The target was thioredoxin 1 from Nocardia.

Target sequence: MIHTLLSAEDFRQALANNAKVVVYCQVERDPECQDIKKELDHLAEEHADISFFALDLETVRDAVGQELDDRVEPPSYYLFLDGKRIDVAHGAAQNLTTALNAHF

Starting nanobody, numbered sequentially along the chain: DVQLQESGGGSVQAGGSLTLSCTASGLNVSSFRMGWYRQAPGKERELIATIVLDYYTKYKDSVQGRFIITRDNTGDNTKSTVTLQMNRLKPEDTAVYYCNTLRRSTNEETWGQGTRVTVSS

Here is the predicted structure of the unmutated complex.
Amino acid sequence: MIHTLLSAEDFRQALANNAKVVVYCQVERDPECQDIKKELDHLAEEHADISFFALDLETVRDAVGQELDDRVEPPSYYLFLDGKRIDVAHGAAQNLTTALNAHF
Amino acid sequence: DVQLQESGGGSVQAGGSLTLSCTASGLNVSSFRMGWYRQAPGKERELIATIVLDYYTKYKDSVQGRFIITRDNTGDNTKSTVTLQMNRLKPEDTAVYYCNTLRRSTNEETWGQGTRVTVSS
Repeated sequence: MIHTLLSAEDFRQALANNAKVVVYCQVERDPECQDIKKELDHLAEEHADISFFALDLETVRDAVGQELDDRVEPPSYYLFLDGKRIDVAHGAAQNLTTALNAHF
Repeated sequence: DVQLQESGGGSVQAGGSLTLSCTASGLNVSSFRMGWYRQAPGKERELIATIVLDYYTKYKDSVQGRFIITRDNTGDNTKSTVTLQMNRLKPEDTAVYYCNTLRRSTNEETWGQGTRVTVSS
């Protein structure tokens, strides 16, 4: 189950409370992002040691430019270890899998 | 399946402008990345501009500031028209320009047949 972040503060708390974090930056109304999220639900079940979150770029704009890059193109996956960003992946869920294997 | 209809192109003097258009038709096509590639004689096809949804744009450095990609989507998400406004054209912009769609969730691509642009000095 992927938990939704509703604010930049939720984002900061997610990083503070979890060692390995993936933040899926999406547009919730975008069917492509919806399809990808279904794939990520399965990936989250396979990696119990990683905390997966979703963030809607249209409704959580205060994270853009503060916790994330100034310009975030959906779909993007931000990887954090102990509160530090270690990688960013884009596009299909396969690109996230590649990044997870490289870092986690 | 996605179907593409390209238009525009032709010949123009250096410093001039041209507008290319590409209409994609298909289920949920408004959510697919659209973009333009070009291929000059003897060179590899190169990605020059992309747009996701109707506002996330990226440009190759050689066209940044001269080319503008925009997109108009229908409300039912079954048609999407991208426009490439090409300004301050140079002879080096001479190429065949290809419209492309990418379904990001599957990596499925669809290509246009190509539109010739010739820029004379």

All structures and effects on binding described here were computed from predicted complexes, not measured.

The first variant was Phe32Tyr, in the nanobody's CDR1 loop, where Phe32 packed against the target's Glu32. By the model, it was less likely to bind than the starting design, which remained the baseline. No reliable pose emerged. Tyrosine adds only a hydroxyl, so that polar group may have been hard to accommodate.

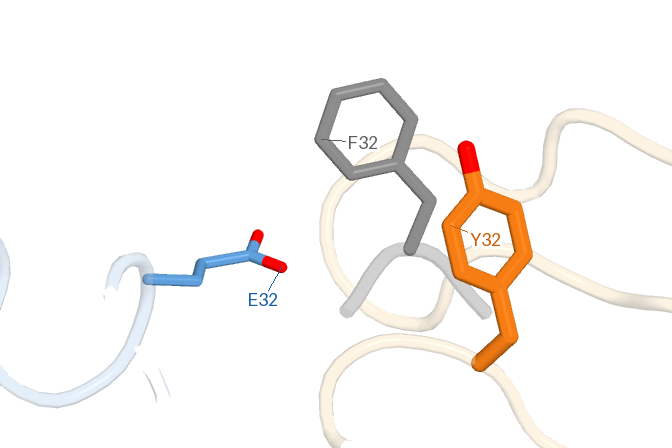
Phe32Tyr beside target Glu32, with the old side chain gray, the new one orange and target residues blue. These views use one predicted model apiece and draw its polar contacts as dashes; the text follows the consensus of the predictions, so the two can differ.

Tyr55Thr, in CDR2, replaced a tyrosine that hydrogen-bonded to the target's Glu58. The predicted chance of binding hardly moved, and the baseline stood. Thr55 made no lasting contact, and small gains and losses appeared elsewhere. The bond to Glu58 seemed dispensable.

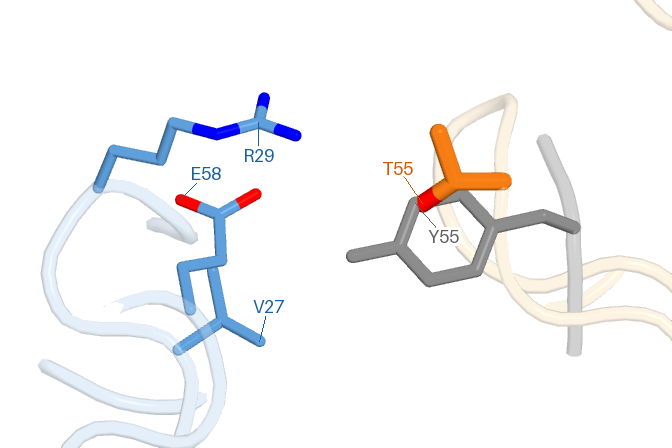
Tyr55Thr with target Val27, Arg29 and Glu58.

Tyr56His + Asn107Arg changed two loops. In CDR2, Tyr56 lay against the target's Val72, Glu73 and Pro74, while in CDR3, Asn107 only grazed target Ala92 and Gln94. The model rated the pair less likely to bind, and it was dropped. The complex could not be placed with confidence. A smaller, more polar ring may have covered the valine and proline poorly, but the arginine could equally have been responsible.

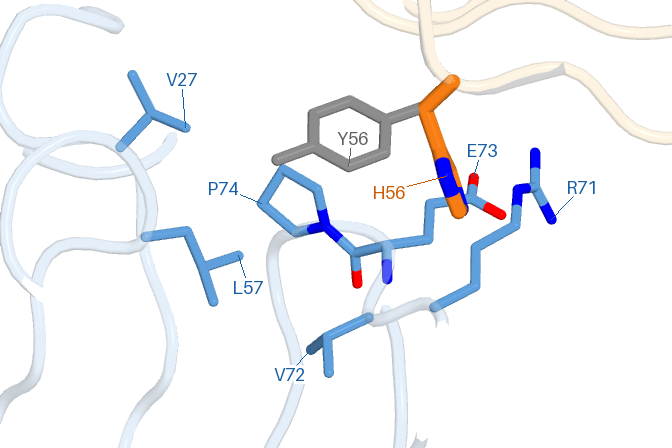
Tyr56His overlaid on the baseline pose, with target Val72, Glu73, Pro74 and nearby residues.

Tyr55Ile exchanged the hydrogen-bond partner of target Glu58 for a hydrocarbon side chain. Binding was about as likely as before in the model, so the baseline was unchanged. Like threonine, isoleucine found no steady partner, which again suggested that the interface depended little on position 55.

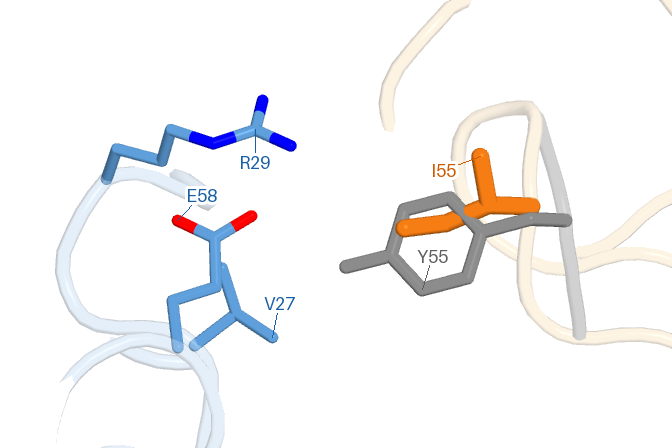
Tyr55Ile with target Val27, Arg29 and Glu58.

Arg104Gly + Asn107Tyr altered the lightly engaged Asn107 and a well-connected CDR3 arginine. Arg104 formed a salt bridge with the target's Asp30, packed on Glu32 and Pro75, and hydrogen-bonded to the Pro74 backbone, while its own backbone bonded to Glu32. This variant came out less likely to bind, by the model, and was set aside. Its pose was uncertain. Losing the arginine side chain was a plausible cause, though the tyrosine's effect could not be separated.

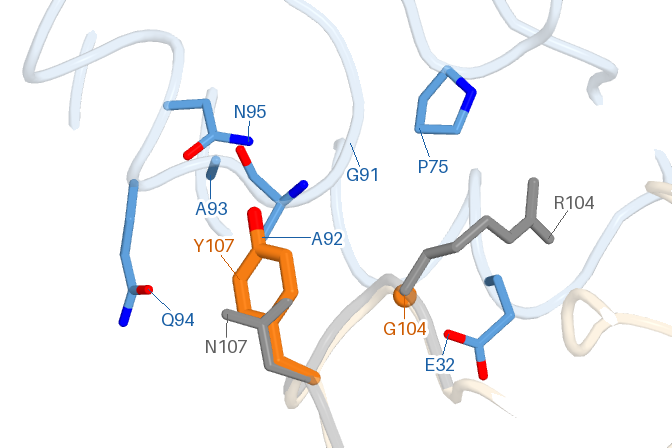
Arg104Gly + Asn107Tyr overlaid on the baseline pose, with target residues including Glu32, Pro75, Ala92 and Gln94.

Ser31Arg lengthened a CDR1 residue that had only brushed the target's Asp30, Pro31 and Glu32. The model judged it more likely to bind, and it became the baseline. Arg31 packed on Pro31. Elsewhere, nanobody Arg33 gained a salt bridge and Thr50 a hydrogen bond to target Glu73, while Phe32 and Leu53 lost packing. A long, positive side chain probably suited this acidic region, although Arg31 itself formed no salt bridge in this model.

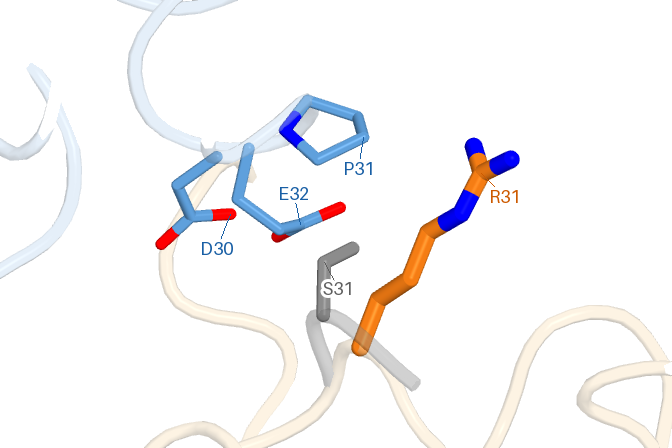
Ser31Arg with target Asp30, Pro31 and Glu32.

Arg104Tyr changed the CDR3 arginine alone. Besides its earlier contacts around target Asp30, Glu32, Pro74 and Pro75, it now shared a backbone hydrogen bond with Ala92. Predicted binding became far less likely, and Arg104 was retained. The model found no dependable pose. Tyrosine can pack against proline, but it lacks the charge and flexible reach that probably let arginine join Asp30 to the Pro74 backbone.

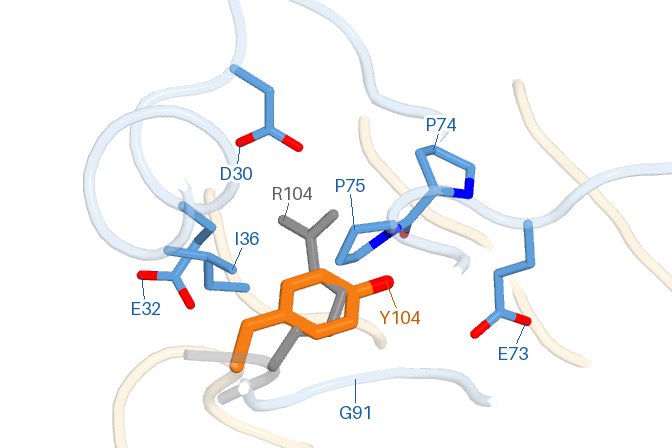
Arg104Tyr overlaid on the baseline pose, with target residues including Asp30, Glu32, Pro74 and Pro75.

Tyr56Leu removed the aromatic ring that, in this baseline, rested on the target's Val27 and Pro74. The model saw no real change in the likelihood of binding, and the mutation was not kept. Leu56 still packed on Pro74, and nanobody Leu53 regained contact with target Asp30. A nonpolar side chain without a ring apparently sufficed here.

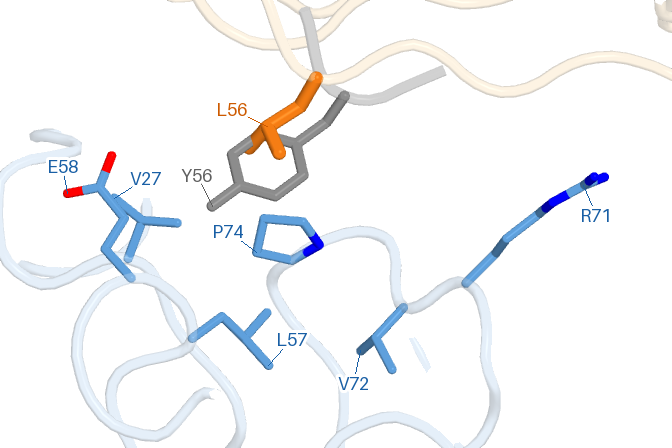
Tyr56Leu with target Val27, Pro74 and surrounding residues.

Arg103Lys kept the positive charge of a CDR3 residue that formed a salt bridge with target Glu32. By the model, this variant was far more likely to bind, and it took over as the baseline. Yet Lys103 barely reached Glu32. In CDR2, Asp54 gained a salt bridge to target Arg29 and Tyr55 packed on Val27, while Thr50 and Val52 lost contact with Glu73. The slimmer lysine may have let the loops settle differently, but the contacts did not explain so large a gain.

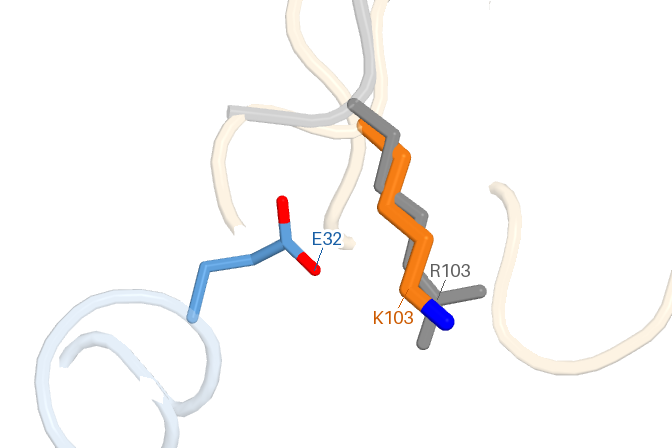
Arg103Lys with target Glu32.

Ser105Ile replaced a CDR3 serine that packed on the target's Ile36 and hydrogen-bonded to Glu32 through both backbone and side chain. The variant was far less likely to bind in the model and was discarded. No convincing pose remained. Isoleucine might have suited Ile36, but it has no side-chain hydrogen-bond donor, and its branching close to the backbone may have crowded the site.

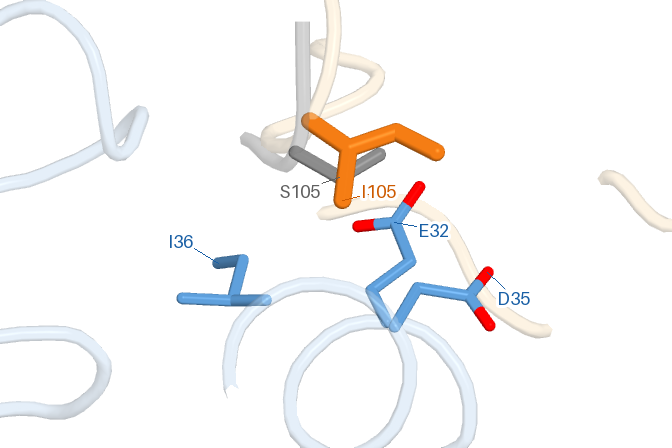
Ser105Ile with target Glu32, Asp35 and Ile36.

Ser105Glu put a negative charge in place of the same serine, next to target Glu32 and Ile36. Here too, the model made binding far less likely, and serine stayed. The pose was again unresolved. Repulsion from the target's Glu32 and nearby Asp35 was a likely reason.

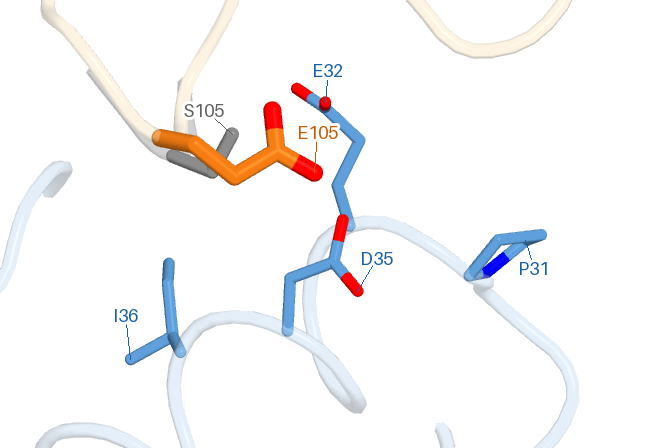
Ser105Glu overlaid on the baseline pose, with target Pro31, Glu32, Asp35 and Ile36.

Asp54Tyr + Tyr56Phe changed two CDR2 residues. Asp54 had its salt bridge with target Arg29, and Tyr56 now packed on Val72 and Glu73. Together the mutations lowered the predicted chance of binding, so neither was kept. Phe56 packed on target Val27, Leu57 and Pro74, but Tyr54 held no stable contact, and neighboring Tyr55 lost its hold on Val27 and Asp30. Those losses may have outweighed the new packing, though neither mutation was tested alone.

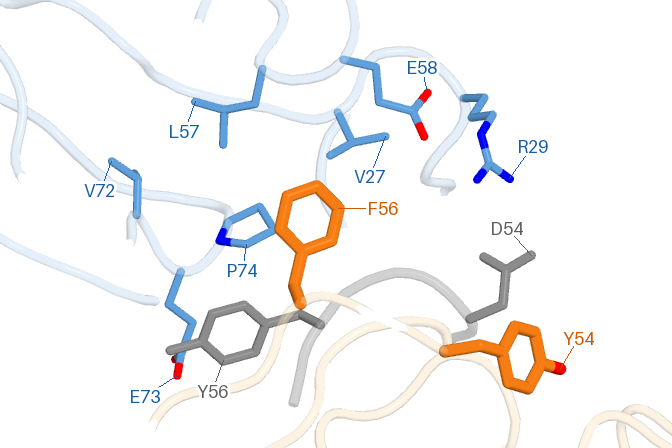
Asp54Tyr + Tyr56Phe with target residues including Val27, Arg29, Leu57 and Pro74.

Phe32Leu + Tyr56Trp shrank a CDR1 residue that by now scarcely met target Glu32 and enlarged the CDR2 ring lying on Val72 and Glu73. The model found the pair more likely to bind, and both mutations entered the baseline. Leu32 had no consistent contact. Trp56 spread across the target's Val27, Leu57, Arg61 and Pro74 and hydrogen-bonded to the Val72 backbone. Nanobody Arg31 also gained salt bridges to Glu32 and Asp35, while Asp54 lost its bridge to Arg29. A broad ring with a hydrogen-bond donor plausibly suited this largely nonpolar patch, but the credit belonged to the pair.

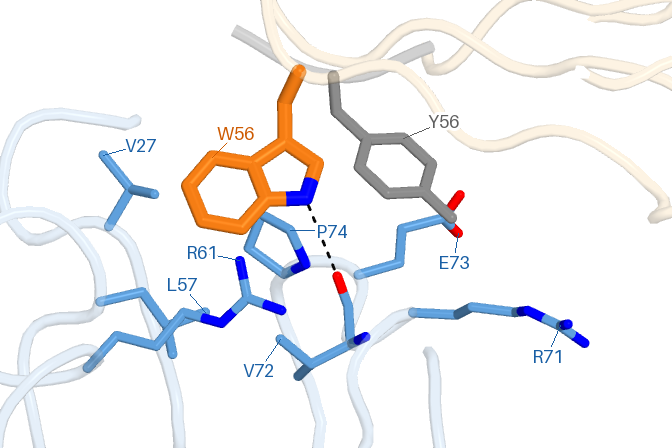
Tyr56Trp with target residues including Val27, Leu57, Arg61, Val72 and Pro74.

Leu102Phe enlarged a CDR3 residue that had no steady contact with the target. Binding became far less likely, according to the model, and the baseline held. Phe102 made no firm contact either, while Thr50 and Val52 lost target Glu73 and Trp56 lost its bond to the Val72 backbone. The effect was presumably indirect, perhaps through a shift in the loops.

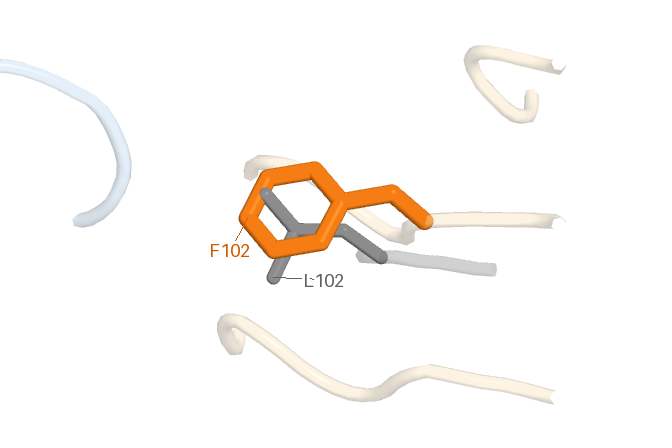
Leu102Phe, with no target residue close enough to be drawn.

Ser105Tyr placed an aromatic ring where serine bonded to target Glu32 and touched Ile36. The model rated it far less likely to bind, and it went no further. There was no trustworthy pose. Tyrosine also has a hydroxyl, but carries it at the far end of a rigid ring, probably too distant to stand in for serine's.

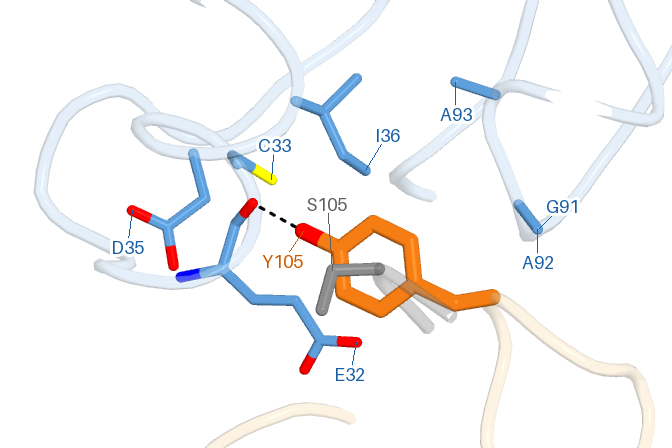
Ser105Tyr with target residues including Glu32, Ile36 and Ala92.

Asn28Asp + Leu102Phe combined the same phenylalanine with a new negative charge in CDR1. Neither original residue had a stable target contact in the baseline. This combination was more likely to bind, by the model, and became the new baseline. Phe102 now packed on the target's Gly91, and nanobody Val52 moved from Glu73 to Pro74, while Asp28 made no lasting contact. Since Leu102Phe alone had fared so poorly on the same baseline, the gain evidently depended on Asp28, for reasons the contacts did not reveal.

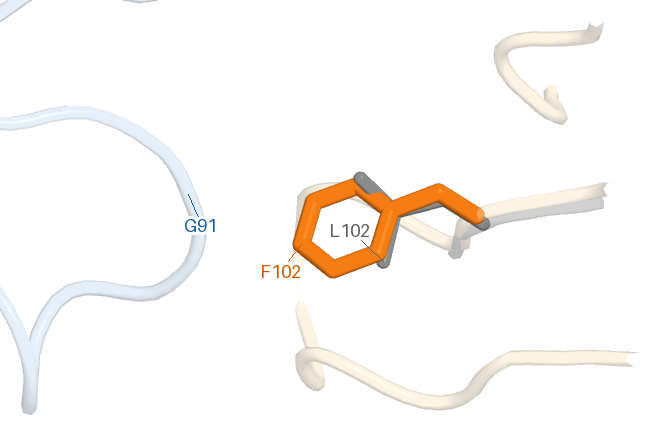
Leu102Phe with target Gly91.

Arg33Lys + Ser105Arg changed the CDR1 arginine that formed a salt bridge with target Glu73, along with the serine at Glu32 and Ile36. The modelled likelihood of binding stayed about level, and the baseline was kept. Lys33 preserved the bridge. Arg105 retained the backbone bond to Glu32, packed on Glu32, Ile36 and Glu39, and formed a salt bridge with Glu39, while neighboring Lys103 and Arg104 loosened their contact with Glu32. Size alone therefore seemed not to be the obstacle at position 105, where a flexible, positive side chain could reach another acidic partner.

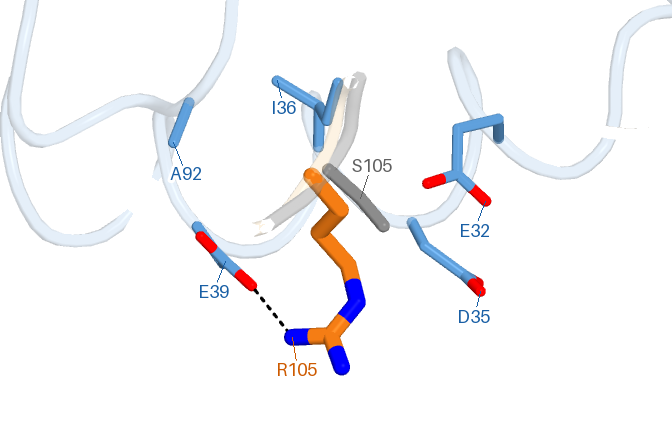
Ser105Arg with target Glu32, Asp35, Ile36, Glu39 and Ala92.

The best design overall carried Asn28Asp + Ser31Arg + Phe32Leu + Tyr56Trp + Leu102Phe + Arg103Lys. Its interface was confidently predicted, and by the model it was far more likely to bind than the starting nanobody.

Final sequence: DVQLQESGGGSVQAGGSLTLSCTASGLDVSRLRMGWYRQAPGKERELIATIVLDYWTKYKDSVQGRFIITRDNTGDNTKSTVTLQMNRLKPEDTAVYYCNTFKRSTNEETWGQGTRVTVSS

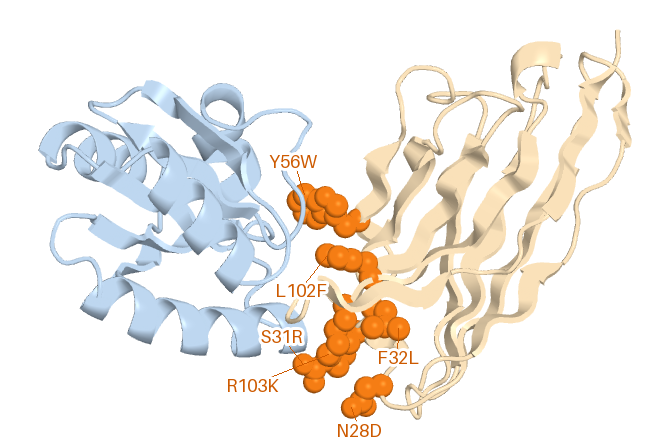
The final complex, with the target pale blue, the nanobody pale orange and side chains that differ from the start as orange spheres.

Overall, the predictions favored positive side chains facing the target's acidic Asp30, Glu32, Asp35 and Glu73. On the nanobody, that meant arginine at 104, arginine at 31, lysine in preference to arginine at 103, and a positive residue at 33. Position 105 suited serine, which hydrogen-bonded to Glu32, and tolerated arginine when paired with Lys33. The target's patch around Val27, Leu57 and Pro74 suited a hydrophobic residue at 56, with tryptophan, introduced alongside Leu32, in the best design. Position 55 was permissive in the starting design.

The predictions argued against replacing Arg104, against isoleucine, glutamate or tyrosine at 105, and against tyrosine at 32. They favored phenylalanine at 102 only together with Asp28, so that pair was best treated as a unit.